# Fitting a minibinder to the gas vesicle protein GvpL/GvpF

The binder covers a mixed surface on GvpL/GvpF, a gas vesicle synthesis protein from Actinomycetes: helices bearing hydrophobic and charged side chains, charged strands, and a proline-rich loop. Every complex here is modeled, and every binding outcome is a prediction.

Target: MTATYVYGLVAAGTTLPDDLVGLGPSGRVSLVEHDGVAAIVGDVPDRPLGTRDDLTAHEAVVDTVAAATTVLPMRFPAVVEDSQVVDELLAPHQDRFLRALEQLDGMVQYSLKGRYVEEVLLKEIVEEEPAVAELQERIRGVSEDASYYDRVKLGEIVAKAMEERRDVDANDILDRISPFAEQASPTTPPQPDEVVDIAFLVRRDGVEQFESEVEELGADTHEWLRLRLLGPLAPYDFVPAEE

Starting binder, with three helices and 94 residues: MTIEEEMREMIRKLNRMLRELIRAFRNLLNNDDDDKEEEKKEFMNKLEEFKEELREALDFLREFGEFFGPDYDEYMSIFKFLQIFLFQFEAVFL

Co-folded model of the target and the binder:
Amino acid sequence: MTATYVYGLVAAGTTLPDDLVGLGPSGRVSLVEHDGVAAIVGDVPDRPLGTRDDLTAHEAVVDTVAAATTVLPMRFPAVVEDSQVVDELLAPHQDRFLRALEQLDGMVQYSLKGRYVEEVLLKEIVEEEPAVAELQERIRGVSEDASYYDRVKLGEIVAKAMEERRDVDANDILDRISPFAEQASPTTPPQPDEVVDIAFLVRRDGVEQFESEVEELGADTHEWLRLRLLGPLAPYDFVPAEE
Amino acid sequence: MTIEEEMREMIRKLNRMLRELIRAFRNLLNNDDDDKEEEKKEFMNKLEEFKEELREALDFLREFGEFFGPDYDEYMSIFKFLQIFLFQFEAVFL
Repeated sequence: MTATYVYGLVAAGTTLPDDLVGLGPSGRVSLVEHDGVAAIVGDVPDRPLGTRDDLTAHEAVVDTVAAATTVLPMRFPAVVEDSQVVDELLAPHQDRFLRALEQLDGMVQYSLKGRYVEEVLLKEIVEEEPAVAELQERIRGVSEDASYYDRVKLGEIVAKAMEERRDVDANDILDRISPFAEQASPTTPPQPDEVVDIAFLVRRDGVEQFESEVEELGADTHEWLRLRLLGPLAPYDFVPAEE
Repeated sequence: MTIEEEMREMIRKLNRMLRELIRAFRNLLNNDDDDKEEEKKEFMNKLEEFKEELREALDFLREFGEFFGPDYDEYMSIFKFLQIFLFQFEAVFL
């Protein structure tokens, strides 16, 4: 009948930070241990989960733990019947969870996002792409209705040019920063002006050097690129694949 | 308010702002009256406001993306289309 919310997994014997506030009515966060692994748990409100506050509370618990110790994060939402935390979650998966915790030991995640300074990129594209200049000339002095098709084509050509340039720039950024991380998990953002969205798995004892290299990249590129570095985060993107 | 309800409100706001932006653009291109510089300023302000709102909606969608399930790709496609559509407004003045 009653349910338990699960934020993530830690090694048995872990001490939780004392400032955690969970998403449930009580706000309490505690551990349920079984053999070598413990689940970070709390109560569940008697309502569907799905507000911004719910997700924010989940992430805050997991990321606060990740800043202090190795955690295997669960994805929101993770609800288990009270009687099943040990029997269905912890006991059947001990070896898998212990291996994942060992693989992530001493690591944190960072998220690096980068976006073009749009005005700089647009000016370069307009100057370098003859099709853009031709369309600009056809559009000059023409009403909104009469120029609609040409203006749609113009936007599409600009976006394609941005996407081609970002592929090169994204690879350059990845190559520059990857040596300072244990792993990198890049994604290609759909938006054409977004250059990088890379998760990095970073050794805790290497964080200062990693952050310094990202800062140096930002200084080297500040006229045309806007970088944002977030972390330390729970290693969501580096949990070994499983069922 | 649920995350899905918040996204719908952002979409409704973007739709209203887009209609205003297109109207202002049409007036600017179709009009050769004395106010042309003031109309350009007004259009550029509306464009910047729209770009900021679109960016906020994208950030929200990405931060809470797991919540949207299959709807995530649909929202991303809409926002990509809007972003590409905005490029033509900026390229016209360069």

Each round mutates the reference, the best binder so far. Residues are the binder's unless assigned to the target.

## Round 1: lysine in place of Phe64, glutamine of Glu66, leucine of Phe67, histidine of Phe87

The predicted outcome is a greatly destabilized complex. No reliable pose emerges. In the reference, Phe64 lies against target Arg52 and Leu55, Glu66 pairs with target Arg75, Phe67 meets target Phe76, and Phe87 covers target Val158, Ala159 and Met162. Giving up so much nonpolar surface along with an ion pair is probably costly.

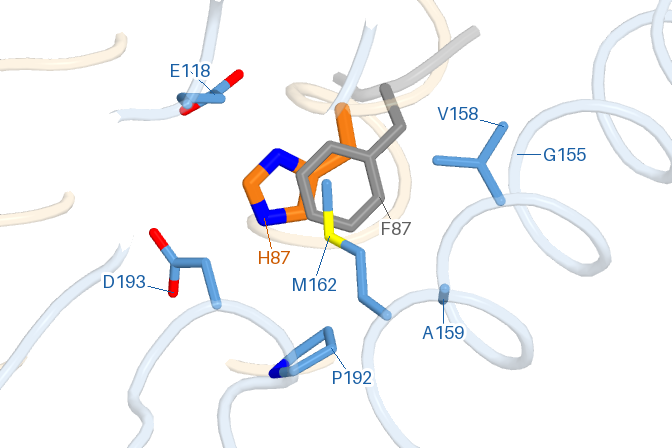
Histidine in place of Phe87, overlaid on the earlier pose near target Val158 and Met162, with the old side chain gray, the new orange and the target blue. Each close-up shows one of several predicted models, with close polar atoms joined by dashes; some don't hold up in repeat predictions, and the text doesn't count them.

## Round 2: lysine in place of Arg26, arginine of Lys51, asparagine of Gln83

The model suggests that these mutations leave affinity higher than before. Lys26, in the first helix, keeps the salt bridge to target Glu144 and adds one to target Asp145. Arg51 retains its pairing with target Glu118 and now packs against it. The shorter Asn83 hydrogen-bonds to target Gln191 as well as Asp193. Any of these refinements may help, and this variant becomes the reference.

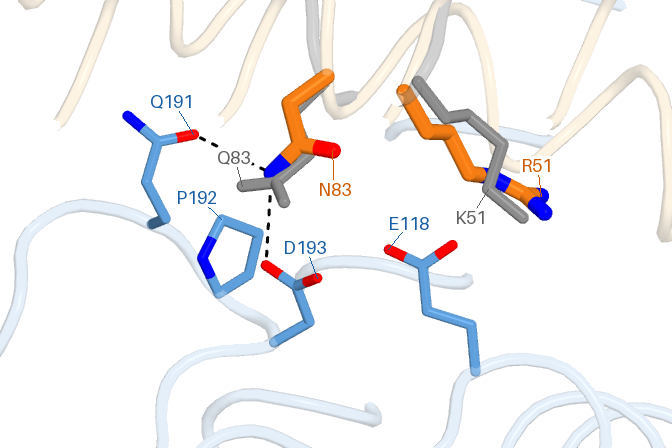
Asparagine in place of Gln83 and arginine of Lys51, with target Glu118, Gln191 and Asp193.

## Round 3: valine in place of Leu58, lysine of Arg62, glutamate of Ile84, asparagine of Phe85

This variant is predicted to be a far weaker binder. Val58 shifts from target Gln191 to Pro190, and Lys62 trades target Glu194 for Asp197. In the third helix, position 84 loses its packing around target Gly155 and Ala159, and position 85 leaves target Tyr148 and Val152. The combined loss may explain the decline.

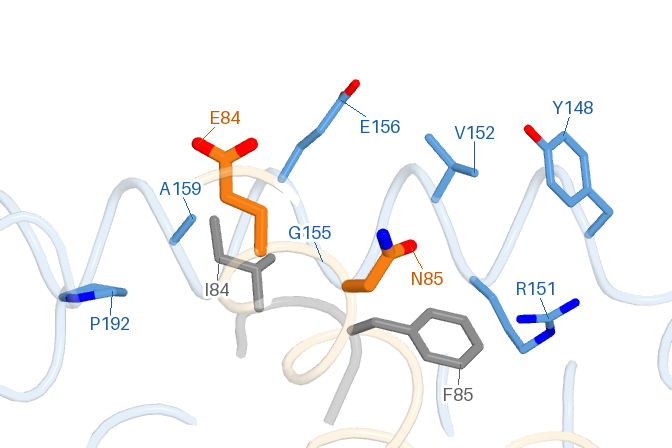
Glutamate in place of Ile84 and asparagine of Phe85, with target Tyr148, Val152 and Ala159.

## Round 4: glycine in place of Arg55, aspartate of Glu66, glutamate of Lys80

Introduce these mutations and predicted binding falls steeply. The model cannot place the binder with confidence. Glu80 puts an acid where lysine paired with target Glu163, and glycine may loosen the second helix beside target Arg115. Glu66 only grazes the target in this reference.

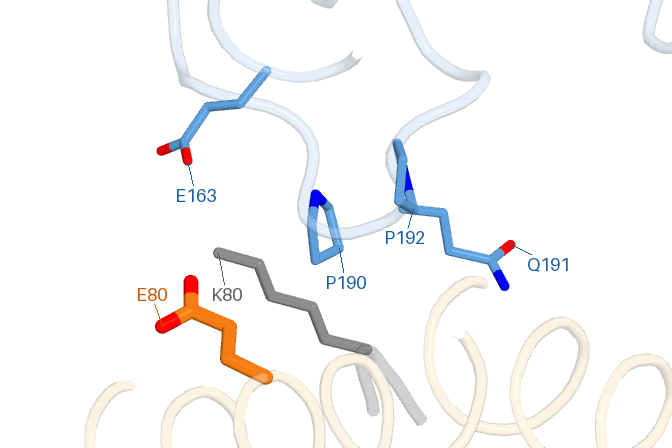
Glutamate in place of Lys80, with target Glu163 and Pro190.

## Round 5: aspartate in place of Arg55, aspartate of Glu56, alanine of Gln88

Carrying these mutations, the binder is expected to attach more firmly. Asp55 turns a like-charge encounter with target Arg115 into a salt bridge, a plausible source of the gain. Ala88 gives up a hydrogen bond to target Arg151 but still nestles against it and target Leu154. Position 56 makes no lasting contact with either side chain. This is the new reference.

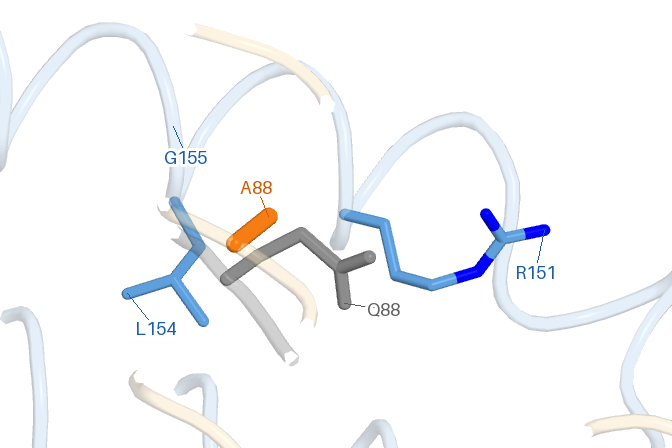
Alanine in place of Gln88, with target Arg151 and Leu154.

## Round 6: methionine in place of Ile3, leucine of Phe25, aspartate of Asn83, tryptophan of Phe89

Our model suggests that this combination severely hinders recognition. With no dependable pose, only the former contacts offer clues. Ile3 fits against target Thr51, Arg52 and Leu55, while Phe25 and Phe89 flank target Arg151. Asp83 may be repelled by target Asp193, which asparagine hydrogen-bonds.

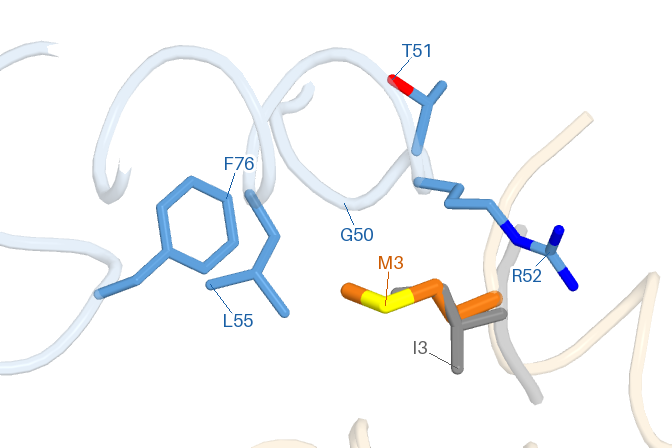
Methionine in place of Ile3, with target Thr51, Arg52 and Leu55.

## Round 7: proline in place of Leu29, leucine of Arg62, leucine of Phe85, glutamine of Phe89

The computed outcome is a much less stable complex. Proline, which tends to disrupt helices, loses Leu29's contact with target Ser143 and Glu144. Leu62 cannot form the salt bridge to target Glu194. Gln89 exchanges packing on target Arg151 for a hydrogen bond, while position 85 remains marginal.

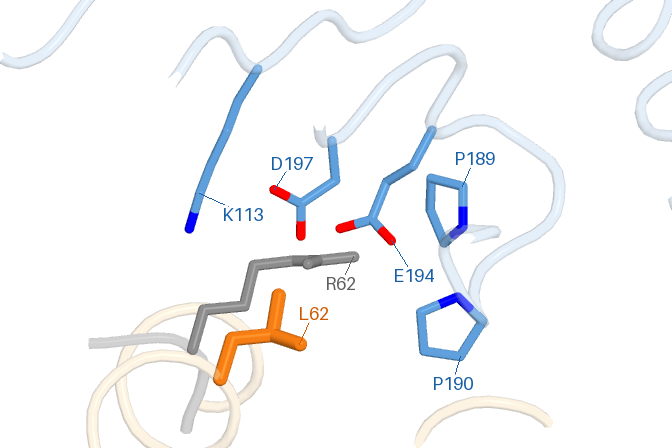
Leucine in place of Arg62, with target Glu194 and Asp197.

## Round 8: tryptophan in place of Glu6, glutamine of Phe79, tryptophan of Phe89, tyrosine of Leu94

The model suggests that affinity ends up far lower than before. The pose is uncertain. Trp6 removes the charge that paired with target Arg52, and bulkier rings may crowd target Arg151 at position 89 and target Leu122 and Val126 at position 94. Phe79 has little target contact to lose.

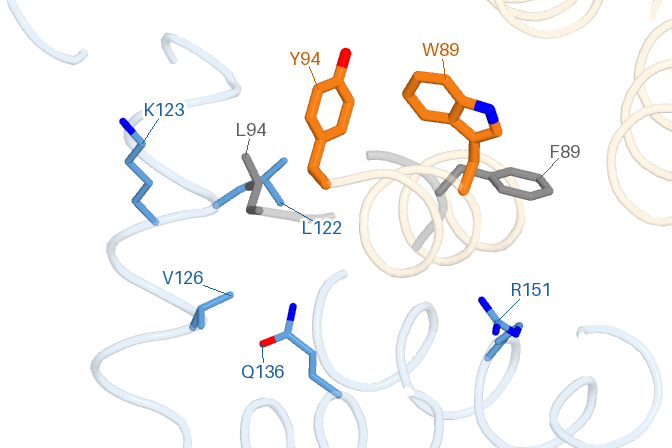
Tyrosine in place of Leu94 and tryptophan of Phe89, with target Leu122, Val126 and Arg151.

## Round 9: valine in place of Leu58, aspartate of Glu63, valine of Ala91, methionine of Leu94

As a variant of the reference, this design is a stronger predicted binder. Near the end of the third helix, Val91 extends alanine's contact with target Leu154 to Leu122, Val126 and Val158, likely filling that hydrophobic patch better. Met94 stays on the same patch, Val58 keeps to target Gln191, and Asp63 remains peripheral. Unchanged Asp59 gains a salt bridge to target Arg115. All four mutations enter the reference.

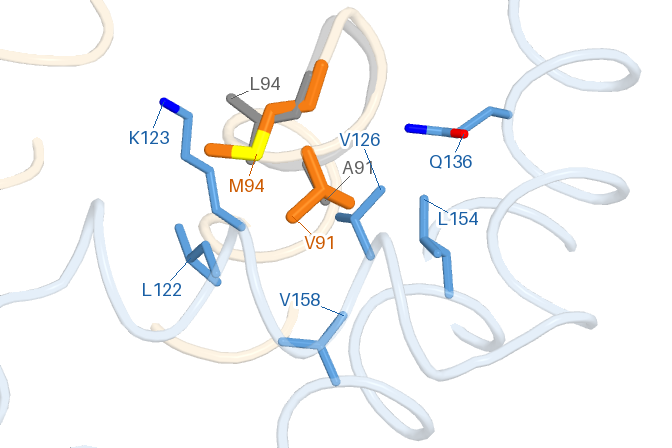
Methionine in place of Leu94 and valine of Ala91, with target Leu122, Val126 and Leu154.

## Round 10: arginine in place of Glu38, glutamate of Arg62, arginine of Glu90

Introduce these charge reversals and what you get is a predicted decline in binding. Arg90 converts repulsion from target Glu118 into a salt bridge, but Glu62 forfeits bridges to target Glu194 and Asp197 and faces a like charge. That penalty seemingly dominates. Position 38 stays clear of the target.

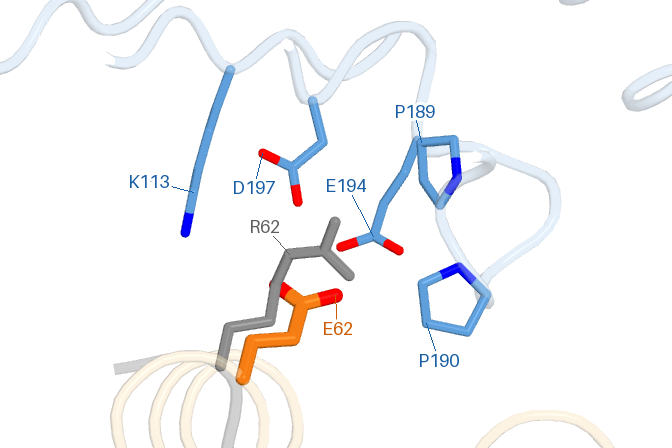
Glutamate in place of Arg62, with target Lys113, Glu194 and Asp197.

## Round 11: tyrosine in place of Phe25, glutamate of Ile84, histidine of Phe85

With these mutations, the binder should attach about as firmly, by the model's estimate. Tyr25 preserves packing on target Glu144 and Arg151, and His85 on target Tyr148. Glu84 holds isoleucine's place despite the charge of target Glu156, so it probably does not explain round 3 alone. The reference stands.

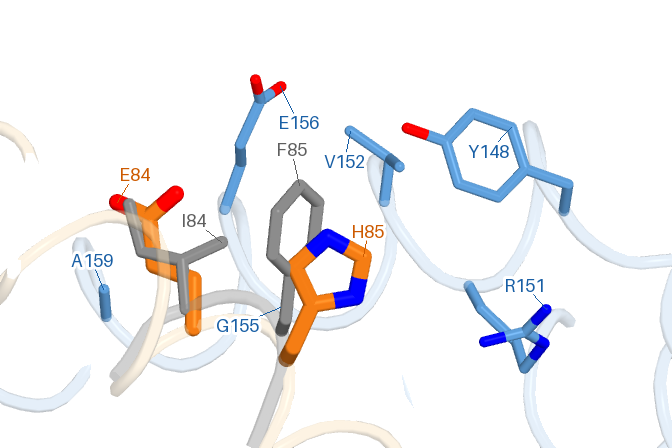
Glutamate in place of Ile84 and histidine of Phe85, with target Tyr148 and Glu156.

## Round 12: tyrosine in place of Val58, aspartate of Glu66, tyrosine of Phe67, leucine of Phe87

Our model suggests that this set hinders recognition. Both tyrosines broaden their contacts, and Asp66 still pairs with target Arg75. However, Leu87 no longer reaches target Pro192, and Lys80 loses its bonds to target Glu163 and Gln191. A looser hold around the proline-rich loop may be responsible.

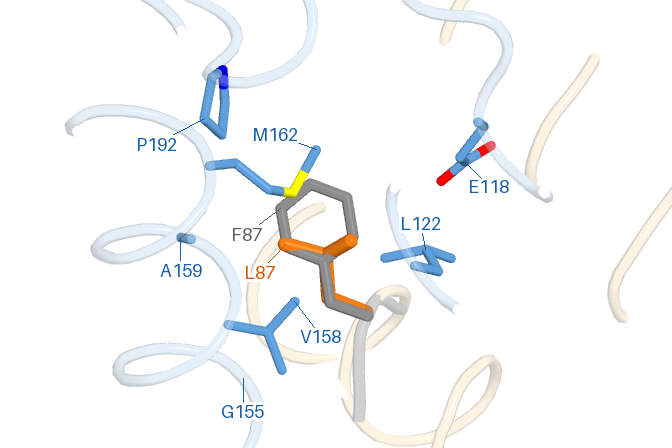
Leucine in place of Phe87, with target Val158, Met162 and Pro192.

## Round 13: glutamine in place of Lys26, isoleucine of Leu29, isoleucine of Phe85, asparagine of Phe93

The predicted outcome is an essentially unchanged complex stability. Gln26 drops the salt bridge to target Glu144, and Ile29 slides to target Gly141 and Ser143. Ile85 leaves target Tyr148, and Asn93 leaves target Arg140. These contacts appear dispensable, but the reference is kept.

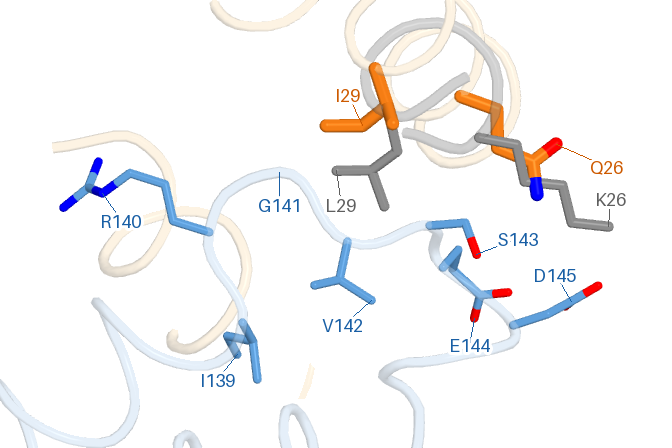
Isoleucine in place of Leu29 and glutamine of Lys26, with target Ser143 and Glu144.

## Round 14: tyrosine in place of Phe25, histidine of Arg51, valine of Phe64

The model suggests that affinity stays roughly where it was. Tyr25 again packs like phenylalanine, His51 swaps the salt bridge to target Glu118 for a hydrogen bond, and Val64 retains target Leu55 while losing Arg52. Partial stand-ins seem sufficient here, and the reference remains.

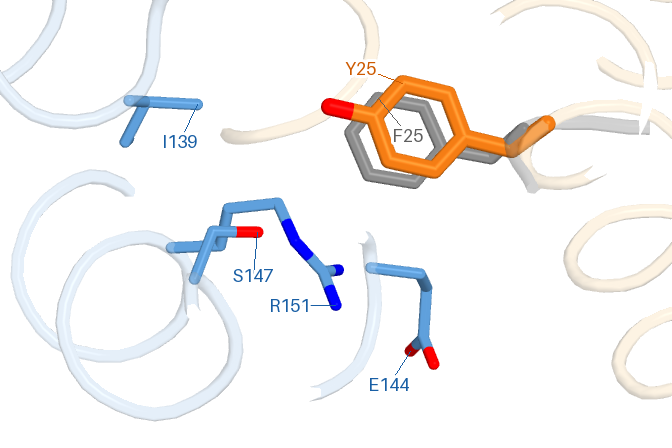
Tyrosine in place of Phe25, with target Glu144 and Arg151.

## Round 15: serine in place of Ile22, glutamine of Arg62, leucine of Val92

This variant is predicted to bind about as well as the reference. Ser22 withdraws from target Glu144, while Gln62 replaces its salt bridges with a hydrogen bond to target Glu194. Leu92 spreads beyond target Ile139 to Gln136, Arg151 and Leu154, perhaps offsetting those losses.

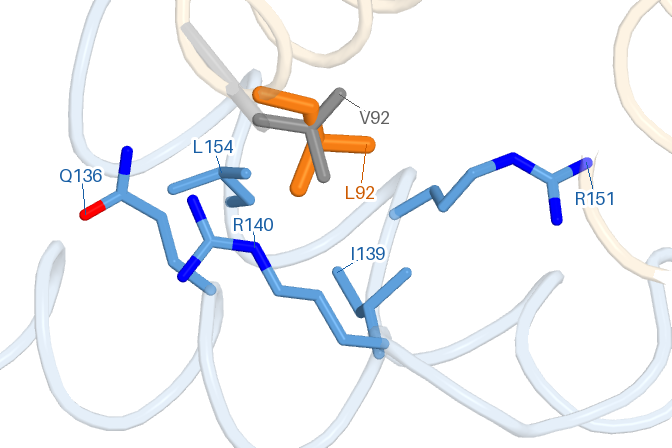
Leucine in place of Val92, with target Ile139, Arg151 and Leu154.

## The final design

The best design is that of round 9, which also carries the mutations of rounds 2 and 5. It has a confidently modeled interface and is predicted to bind far better than the start.

Final sequence: MTIEEEMREMIRKLNRMLRELIRAFKNLLNNDDDDKEEEKKEFMNKLEEFREELDDAVDFLRDFGEFFGPDYDEYMSIFKFLNIFLFAFEVVFM

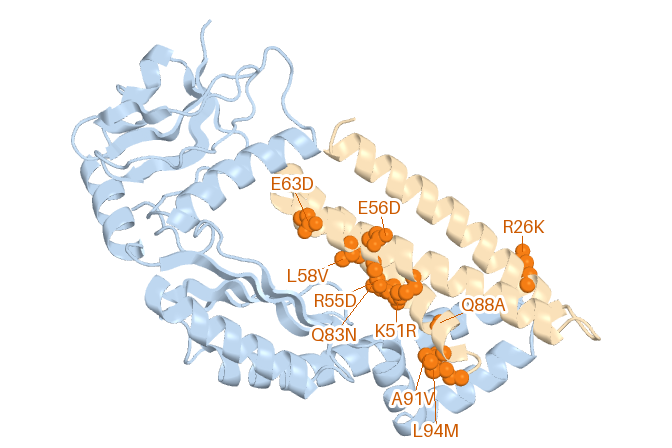
The final complex, with the target pale blue, the binder pale orange and the mutated side chains as orange spheres.

## What the target asks of a binder

Because mutations come in groups, single-position preferences are inferences. The predictions favor a hydrophobic face on the binder's last helix and tail: Phe87 on target Val158, Met162 and Pro192, a small Ala88, and Val91 and Met94 over target Leu122 and Val126.

Around this face they favor complementary polar groups: Asp55 against target Arg115, Lys80 against target Glu163, neutral Asn83 by the proline-rich loop, and arginine or glutamine at 62 facing target Glu194. Positions 25, 26, 51, 64, 84 and 85 tolerate some variation, whereas Ile3 and Glu6, beside target Arg52, are safest left alone.

Changes to avoid, since they appear only in variants with weaker predicted binding, include acids at 62, 80 or 83, proline at 29, glycine at 55, larger rings at 89 or 94, and smaller replacements for Phe87.